# Mutating a helical minibinder against 2-C-methyl-D-erythritol 2,4-cyclodiphosphate synthase

The surface that the binder covered on 2-C-methyl-D-erythritol 2,4-cyclodiphosphate synthase was made mostly of loops. A small hydrophobic patch of tyrosine, proline and leucine lay near acidic side chains, and beside it ran a more polar stretch of lysines, glutamates and exposed backbone.

Target sequence: MFATGIGYDVHCLVEGRPLVLGGVTFDYPLGLEGHSDADVLCHAIADAILGAAGEPDIGHLFPNTDESIRGISSLEILRRVRAVLDERGHVLNTIDSTLIAEAPKIGPHLMAMKENIAGALGLPPGHVGIKATTNEKLGFLGRGEGIAAMAVAAIERQ

Starting binder, 75 residues: SDEEEAEEEARIFMNVLKAVVRAAMRRDPNVSDEALEAEYRKVRKQFIRSGYPGLYDEELLRRFRELVRRLRREQ

Folding the sequences together gives this model.
Amino acid sequence: MFATGIGYDVHCLVEGRPLVLGGVTFDYPLGLEGHSDADVLCHAIADAILGAAGEPDIGHLFPNTDESIRGISSLEILRRVRAVLDERGHVLNTIDSTLIAEAPKIGPHLMAMKENIAGALGLPPGHVGIKATTNEKLGFLGRGEGIAAMAVAAIERQ
Amino acid sequence: SDEEEAEEEARIFMNVLKAVVRAAMRRDPNVSDEALEAEYRKVRKQFIRSGYPGLYDEELLRRFRELVRRLRREQ
């Protein structure tokens, strides 16, 4: 049976943090606030996959209070989410996603981001779509105060 | 247009500088104008390296100095 899930995540941009998106560290004066590396794209993708599988969201599976996962890379979160699918006998097919950011420019890093995410999920890079857009100057995203991501996952459930 | 794109980039650059200046002022309410202008130049260099080559210093530095004056009045 084919199933789909969606994910959405948003984090504030703050001074004094590195900016990690799709496993790539960007040269940017601000980074995303959070307990992990705050990789908003990987988090949205993880929630999309978990949603398609009918599993609890990322915060339930990777609680902030679990010391064993403190400082965990969001690519490792994706590897663990893939392991949940494997345990259930599900097959991950495709990922598509959109980053909503006024800055920095994402284009120069898109291929590396796709390769990182695909590698973590055990997919060909061509099965991972990543697009970027601005929020058209609207709201806190349009003022450059945060970055958001949305994702969709398609799986075959057993 | 190129002019519209450059102004959009300048707008985002100035919003990022506002966040940086506010953080610096929280750390040290007496931070000097010289120290804040060093932050301006650091952020501008980062933006240019990441694909924003049209951030012209003369105009943006003037806008930055106005921003600093405004934020100091809000303290």

All structures and changes in binding described here were computed, not measured.

In the starting model, the binder's first helix reached from target K137 to target E15. Its second helix lay along target D27, Y28 and P29, and the following loop met target P104 and K105. Each round mutated the working design, meaning the best one so far.

## Round 1: V to R at position 16

With V to R at position 16, predicted affinity for the target fell sharply. V16, in the first helix, had rested against target P29 and L30, and the variant could not be placed reliably. A long, charged side chain probably suited that hydrophobic patch poorly.

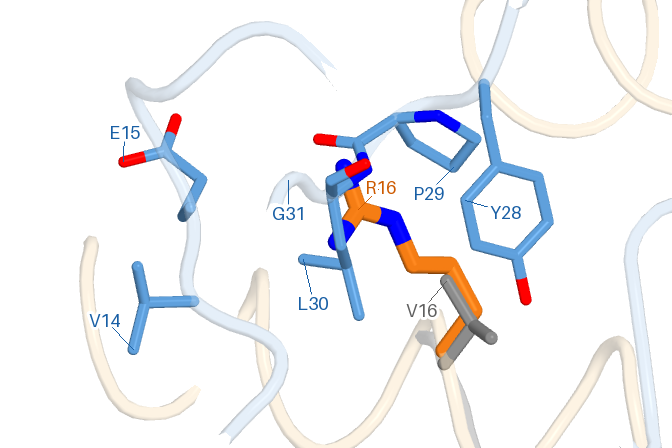
V to R at position 16 on the earlier pose, with the old side chain gray, the new one orange and target residues, including P29 and L30, blue. Dashes in these pictures mark polar contacts in a single prediction; the text goes by what most predictions agree on, which may be fewer bonds.

## Round 2: N to W at position 15

With N to W at position 15, the binder was expected to bind less tightly. This first-helix asparagine had hydrogen-bonded to the backbone of target R143. The variant had no dependable model, but a bulky indole seemed unlikely to reproduce that short polar contact.

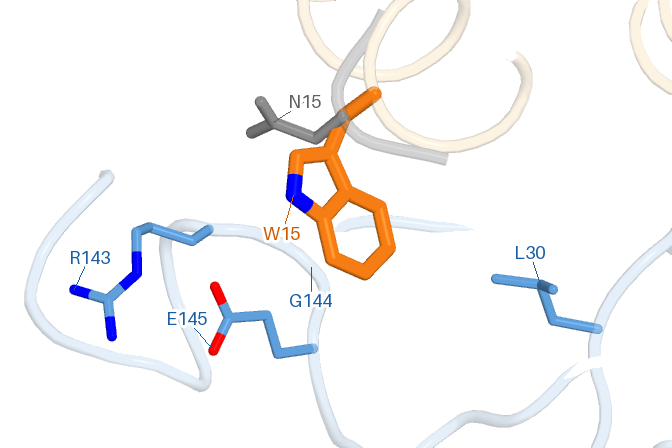
N to W at position 15, with target L30, R143, G144 and E145.

## Round 3: A to K at position 23

A to K at position 23 gave a weaker predicted binder than the working design. A23, in the first helix, had sat against target E15. Lysine might have paired with that glutamate, but no convincing complex emerged, perhaps because there was too little room.

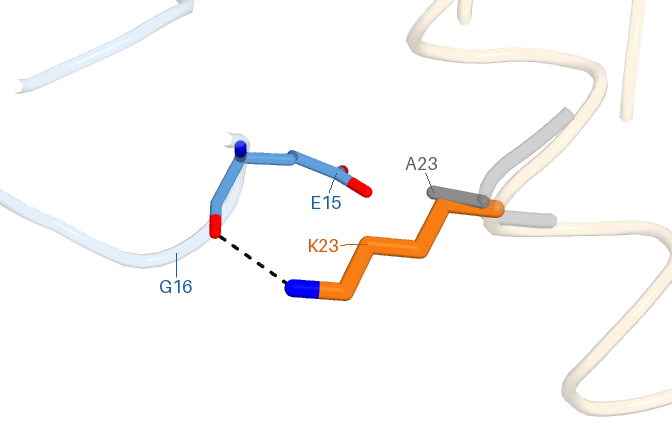
A to K at position 23, with target E15 and G16.

## Round 4: R to Q at position 11

Computed affinity was maintained after R to Q at position 11. From the first helix, R11 had formed a salt bridge with target E102, hydrogen-bonded to the backbone of target G142 and leaned on the like-charged target K137. Glutamine held no lasting contact, and binder E8 lost its bridge to target K137, while binder Y52 gained contact with target A103. Relief of repulsion may have offset the losses. The mutation was not kept.

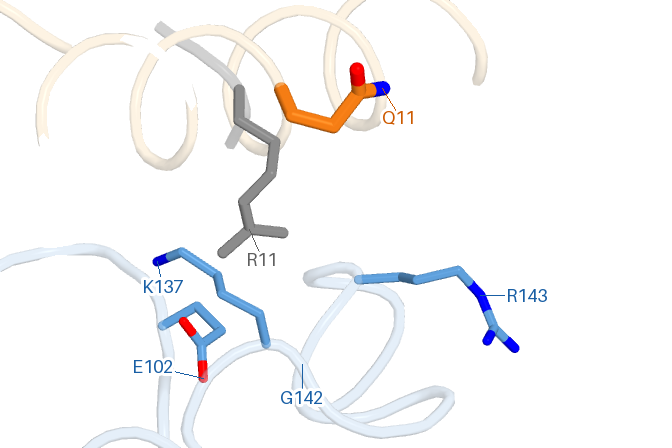
R to Q at position 11, with target E102, K137, G142 and R143.

## Round 5: E to W at position 9

With E to W at position 9, binding was expected to be much looser. E9, in the first helix, had only grazed target K105, and the variant's placement was uncertain. So faint a contact did not explain so large a drop.

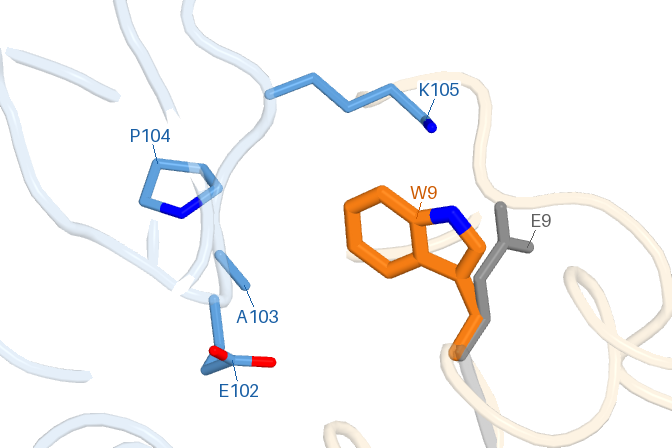
E to W at position 9 on the earlier pose, with target E102 through K105.

## Round 6: R to Y at position 49

R to Y at position 49 made a far weaker predicted binder. R49, in the second helix, had formed a salt bridge with target D27. No trustworthy pose remained, and the likely cause was that neutral tyrosine could not replace the charge pair.

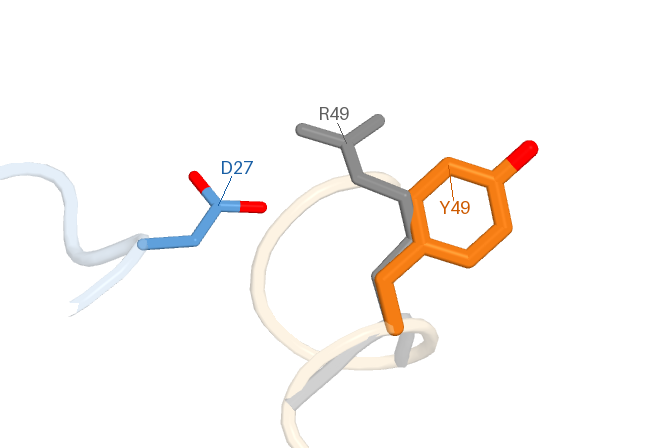
R to Y at position 49 on the earlier pose, with target D27.

## Round 7: E to M at position 9 and V to W at position 16

Modelled affinity dropped steeply with E to M at position 9 and V to W at position 16. The binder no longer settled clearly on the target. Tryptophan may have been too large for valine's place against target P29 and L30, but the two mutations could not be separated.

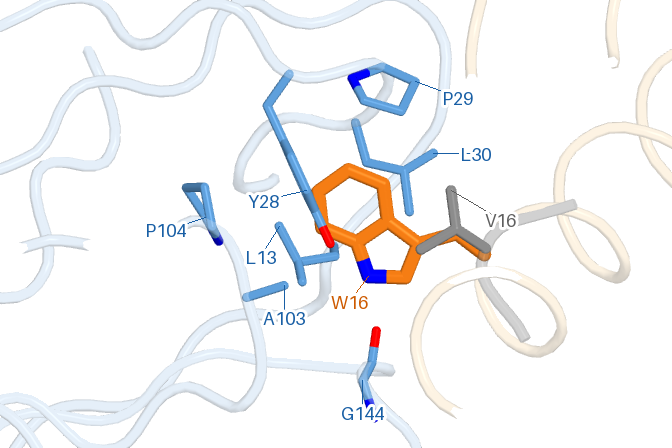
V to W at position 16 on the earlier pose, with target residues including Y28, P29 and L30.

## Round 8: E to D at position 8 and Y to E at position 52

With E to D at position 8 and Y to E at position 52, the binder was expected to bind far less tightly. E8, in the first helix, had bridged to target K137, while the loop residue Y52 had lain on target P104 and K105 and hydrogen-bonded to the K105 backbone. Either the shorter acid or the missing ring could have mattered, and the model was too uncertain to say.

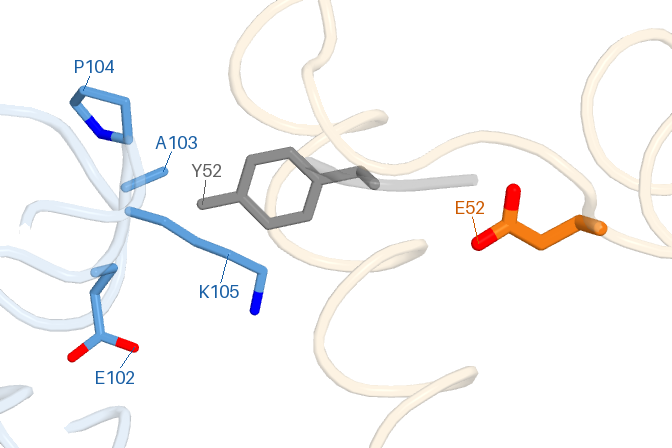
Y to E at position 52 on the earlier pose, with target E102 through K105.

## Round 9: F to M at position 47

F to M at position 47 gave a far stronger predicted binder and became the working design. Both side chains reached from the second helix to target Y28 and P29. Elsewhere, binder E8 stopped leaning on target K137 and came near target E102. These contacts did not explain the gain, though flexible methionine may have fitted the patch better than a rigid ring.

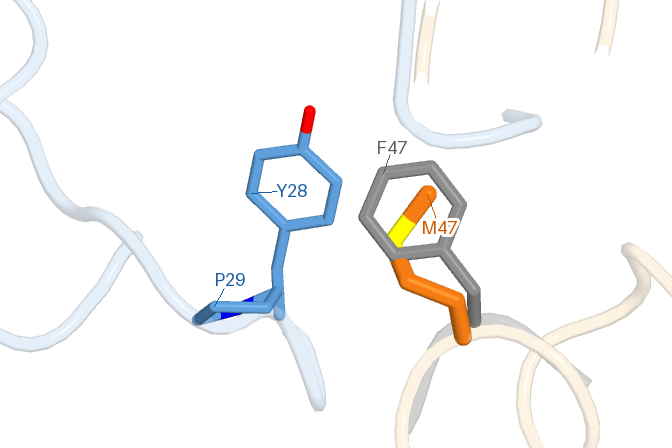
F to M at position 47, with target Y28 and P29.

## Round 10: A to G at position 23 and Y to E at position 52

Predicted affinity decreased greatly with A to G at position 23 and Y to E at position 52. Glycine scarcely reached target E15, and glutamate only brushed target E102 through K105, without tyrosine's packing or its hydrogen bond to the K105 backbone. Both variants carrying E52 had fared badly, but neither isolated it, and glycine can also destabilize a helix.

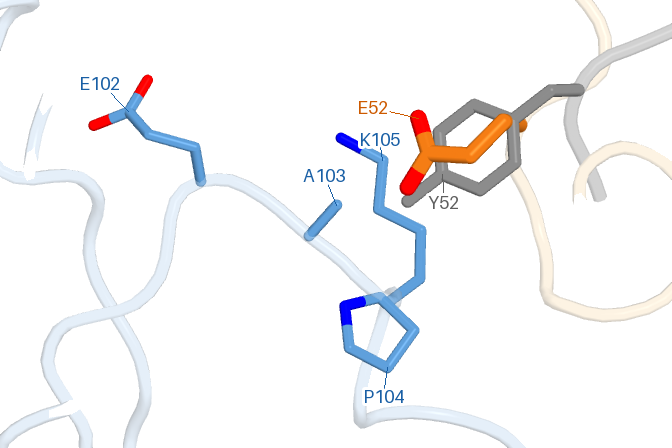
Y to E at position 52, with target E102 through K105.

## Round 11: E to R at position 8

With E to R at position 8, much weaker binding was expected. In the working design E8 sat near the like-charged target E102, so reversing its charge might have helped, yet the variant found no reliable position. Repulsion from target K137, the glutamate's partner in the starting model, was a plausible reason.

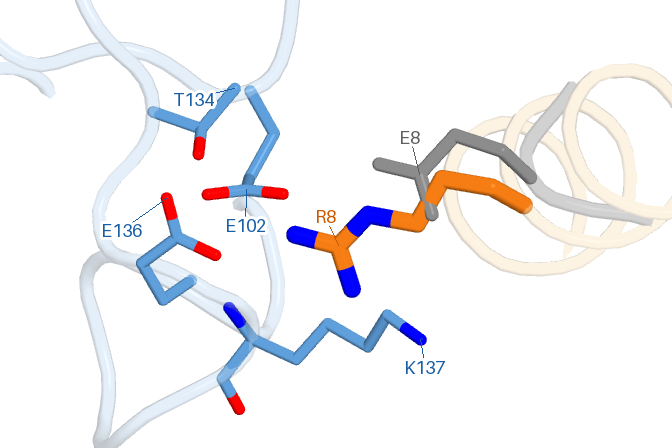
E to R at position 8 on the earlier pose, with target E102, T134, E136 and K137.

## Round 12: A to I at position 19 and Q to K at position 46

A to I at position 19 with Q to K at position 46 produced a stronger predicted binder, and both were carried forward. In the first helix, isoleucine kept alanine's contact with target L30 and offered more hydrophobic surface. In the second, lysine stayed against target P29 but gave up glutamine's hydrogen bonds to target D27 and the Y28 backbone, along with its packing on Y28. Binder A23 also left target E15, while binder E39 came near it. Neither mutation could be credited alone.

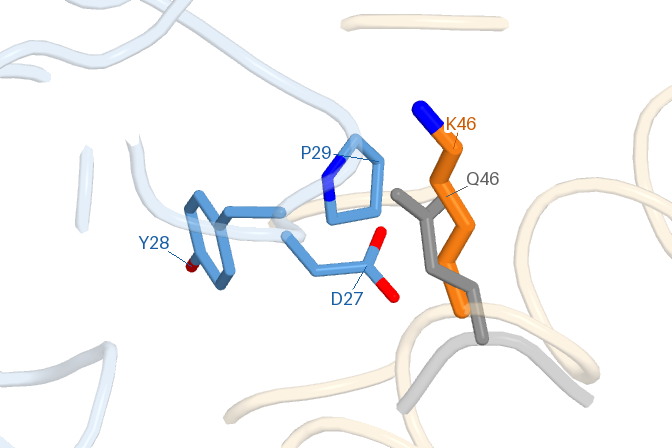
Q to K at position 46, with target D27, Y28 and P29.

## Round 13: E to L at position 39

Computed affinity increased with E to L at position 39, which joined the working design. E39, in the second helix, had put a negative charge close to target E15. Leucine made no persistent contact, so the benefit probably came from removing that repulsion. A new salt bridge between binder K46 and target D27 may also have helped.

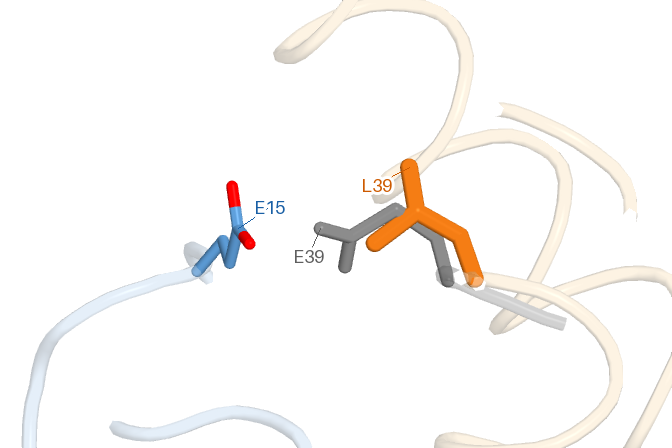
E to L at position 39, with target E15.

## Round 14: Y to Q at position 52

With Y to Q at position 52, the binder was expected to hold less tightly. Glutamine retained none of tyrosine's contacts with target P104 and K105, and neighbouring binder G51 lost its backbone hydrogen bond to K105. New contacts from binder I12 and I19 to target E102 and E145, respectively, apparently did not compensate. The ring seemed to hold this loop against the target.

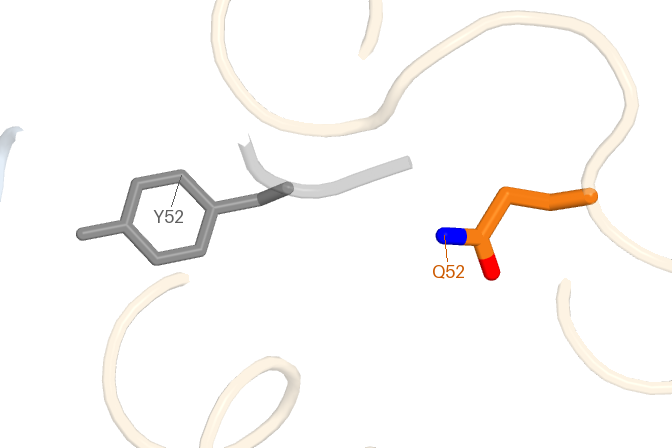
Y to Q at position 52, with the old binder laid onto the new pose and no target residue near enough to draw.

## Round 15: E to M at position 8 and Y to I at position 52

E to M at position 8 with Y to I at position 52 gave a much weaker modelled binder. Methionine touched target K137 without a salt bridge, and isoleucine met target A103 instead of P104 and K105. Binder R11 lost its bridge to target E102 and binder G51 its hydrogen bond, although binder I12, A23 and S50 gained contacts. Either mutation could have driven this rearrangement.

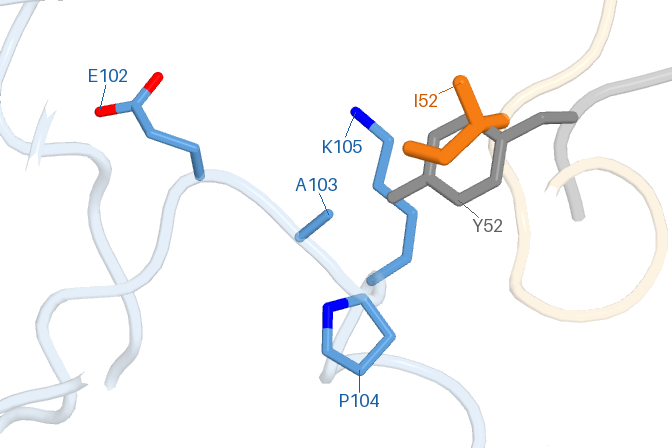
Y to I at position 52, with target E102 through K105.

## Round 16: G to Q at position 51

Predicted affinity decreased with G to Q at position 51. The backbone hydrogen bond from this loop position to target K105 disappeared. Binder Y52 lost its hold on target P104 and the K105 backbone, and binder R49 its bridge to target D27. Glycine probably allowed a loop shape that glutamine disfavored.

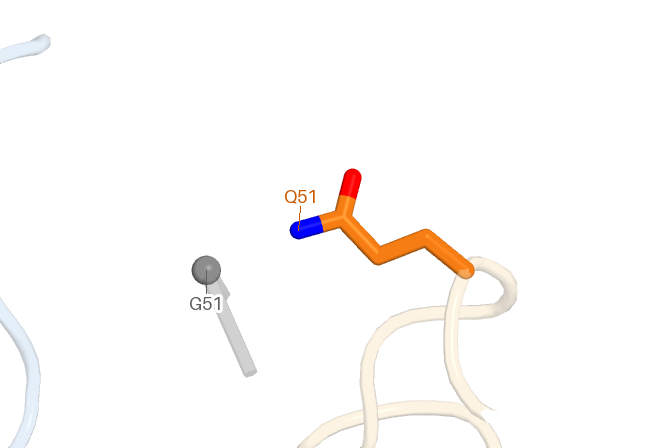
G to Q at position 51, with the old binder laid onto the new pose and no target residue near enough to draw.

## Round 17: E to S at position 9 and R to Y at position 11

With E to S at position 9 and R to Y at position 11, the binder was expected to bind about as tightly, and neither was kept. Serine made no stable contact. Tyrosine lacked the bridge to target E102, but lay against target K137 and G142 without charge repulsion and preserved the hydrogen bond to the G142 backbone. As in round 4, R11 looked replaceable.

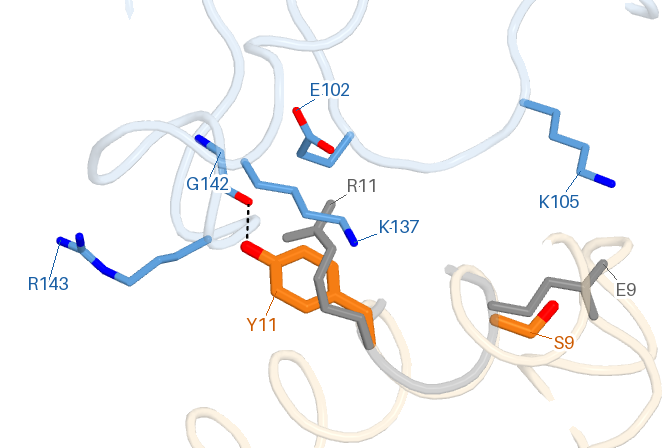
R to Y at position 11 and E to S at position 9, with target E102, K105, K137, G142 and R143.

## Round 18: R to L at position 27

R to L at position 27 left a far weaker predicted binder than the working design. R27, late in the first helix, had paired with target E15, and the leucine variant could not be positioned with confidence. That salt bridge probably secured this end of the interface.

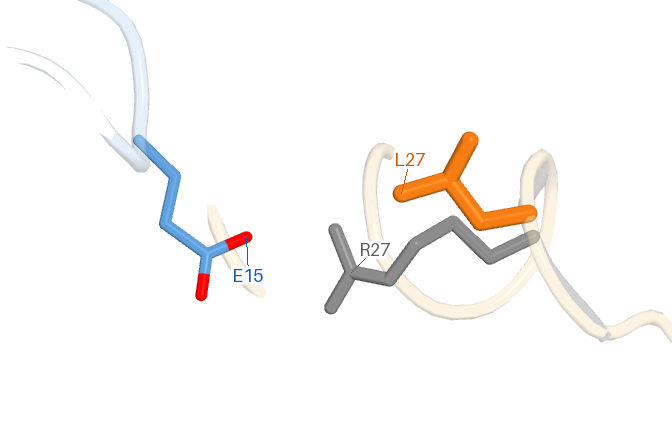
R to L at position 27 on the earlier pose, with target E15.

## Round 19: K to V at position 46 and S to R at position 50

Computed affinity fell heavily with K to V at position 46 and S to R at position 50, both in the second helix. Valine touched target D27 and P29 but could not form lysine's salt bridge. Arginine lay against target D27, which serine had only skimmed, without restoring a charge pair. Binder Y52 also lost contact with target P104 and its bond to the K105 backbone. Each mutation's share remained unknown.

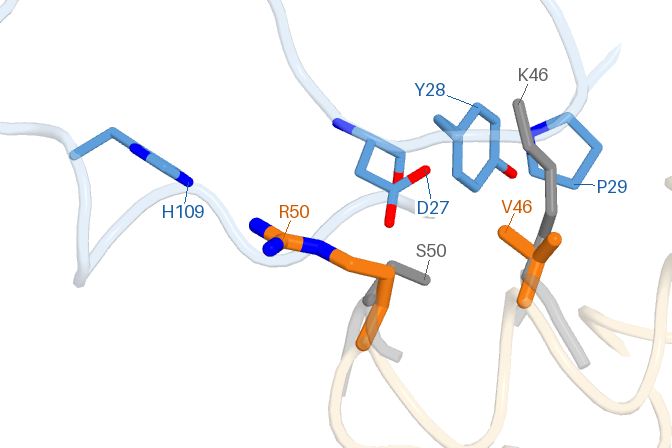
K to V at position 46 and S to R at position 50, with target D27, Y28, P29 and H109.

## The final design

The best design overall came from round 13. It carried A to I at position 19, E to L at position 39, Q to K at position 46 and F to M at position 47. It was predicted to bind far better than the start, with a confidently modelled interface.

Final sequence: SDEEEAEEEARIFMNVLKIVVRAAMRRDPNVSDEALEALYRKVRKKMIRSGYPGLYDEELLRRFRELVRRLRREQ

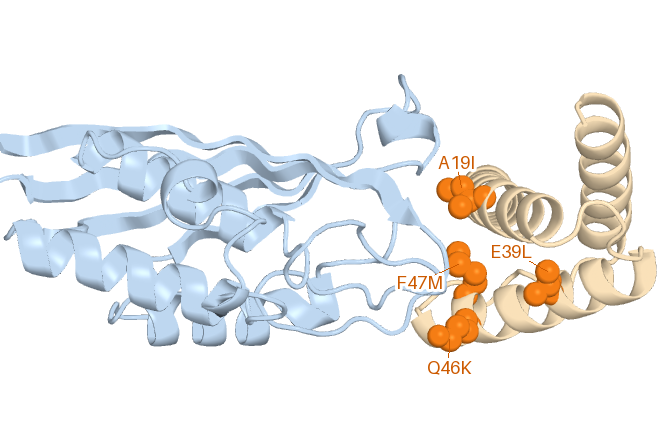
The final complex, with the target pale blue, the binder pale orange and side chains that differ from the start as orange spheres.

## What this target wants from a binder

The predictions favored moderately sized hydrophobic side chains over target Y28, P29 and L30, supplied by binder V16, I19, V43 and M47. Methionine did much better than phenylalanine at position 47, and arginine did badly at position 16.

Around that patch, they favored positive partners for the target's acids: binder R27 for target E15, and binder R49 for target D27, joined by binder K46, whose contribution was never isolated. At binder position 39, near target E15, leucine was preferred to another acid.

On the polar side, the models favored binder N15 against the backbone of target R143, binder E8 near target K137, and binder G51 and Y52 against the target loop bearing P104 and K105. Binder position 11 tolerated change despite its many contacts. The predictions argued against removing the arginines at binder positions 27 and 49, replacing the loop's glycine or tyrosine, reversing the charge at position 8, and placing tryptophan at position 9 or 15 or lysine at position 23.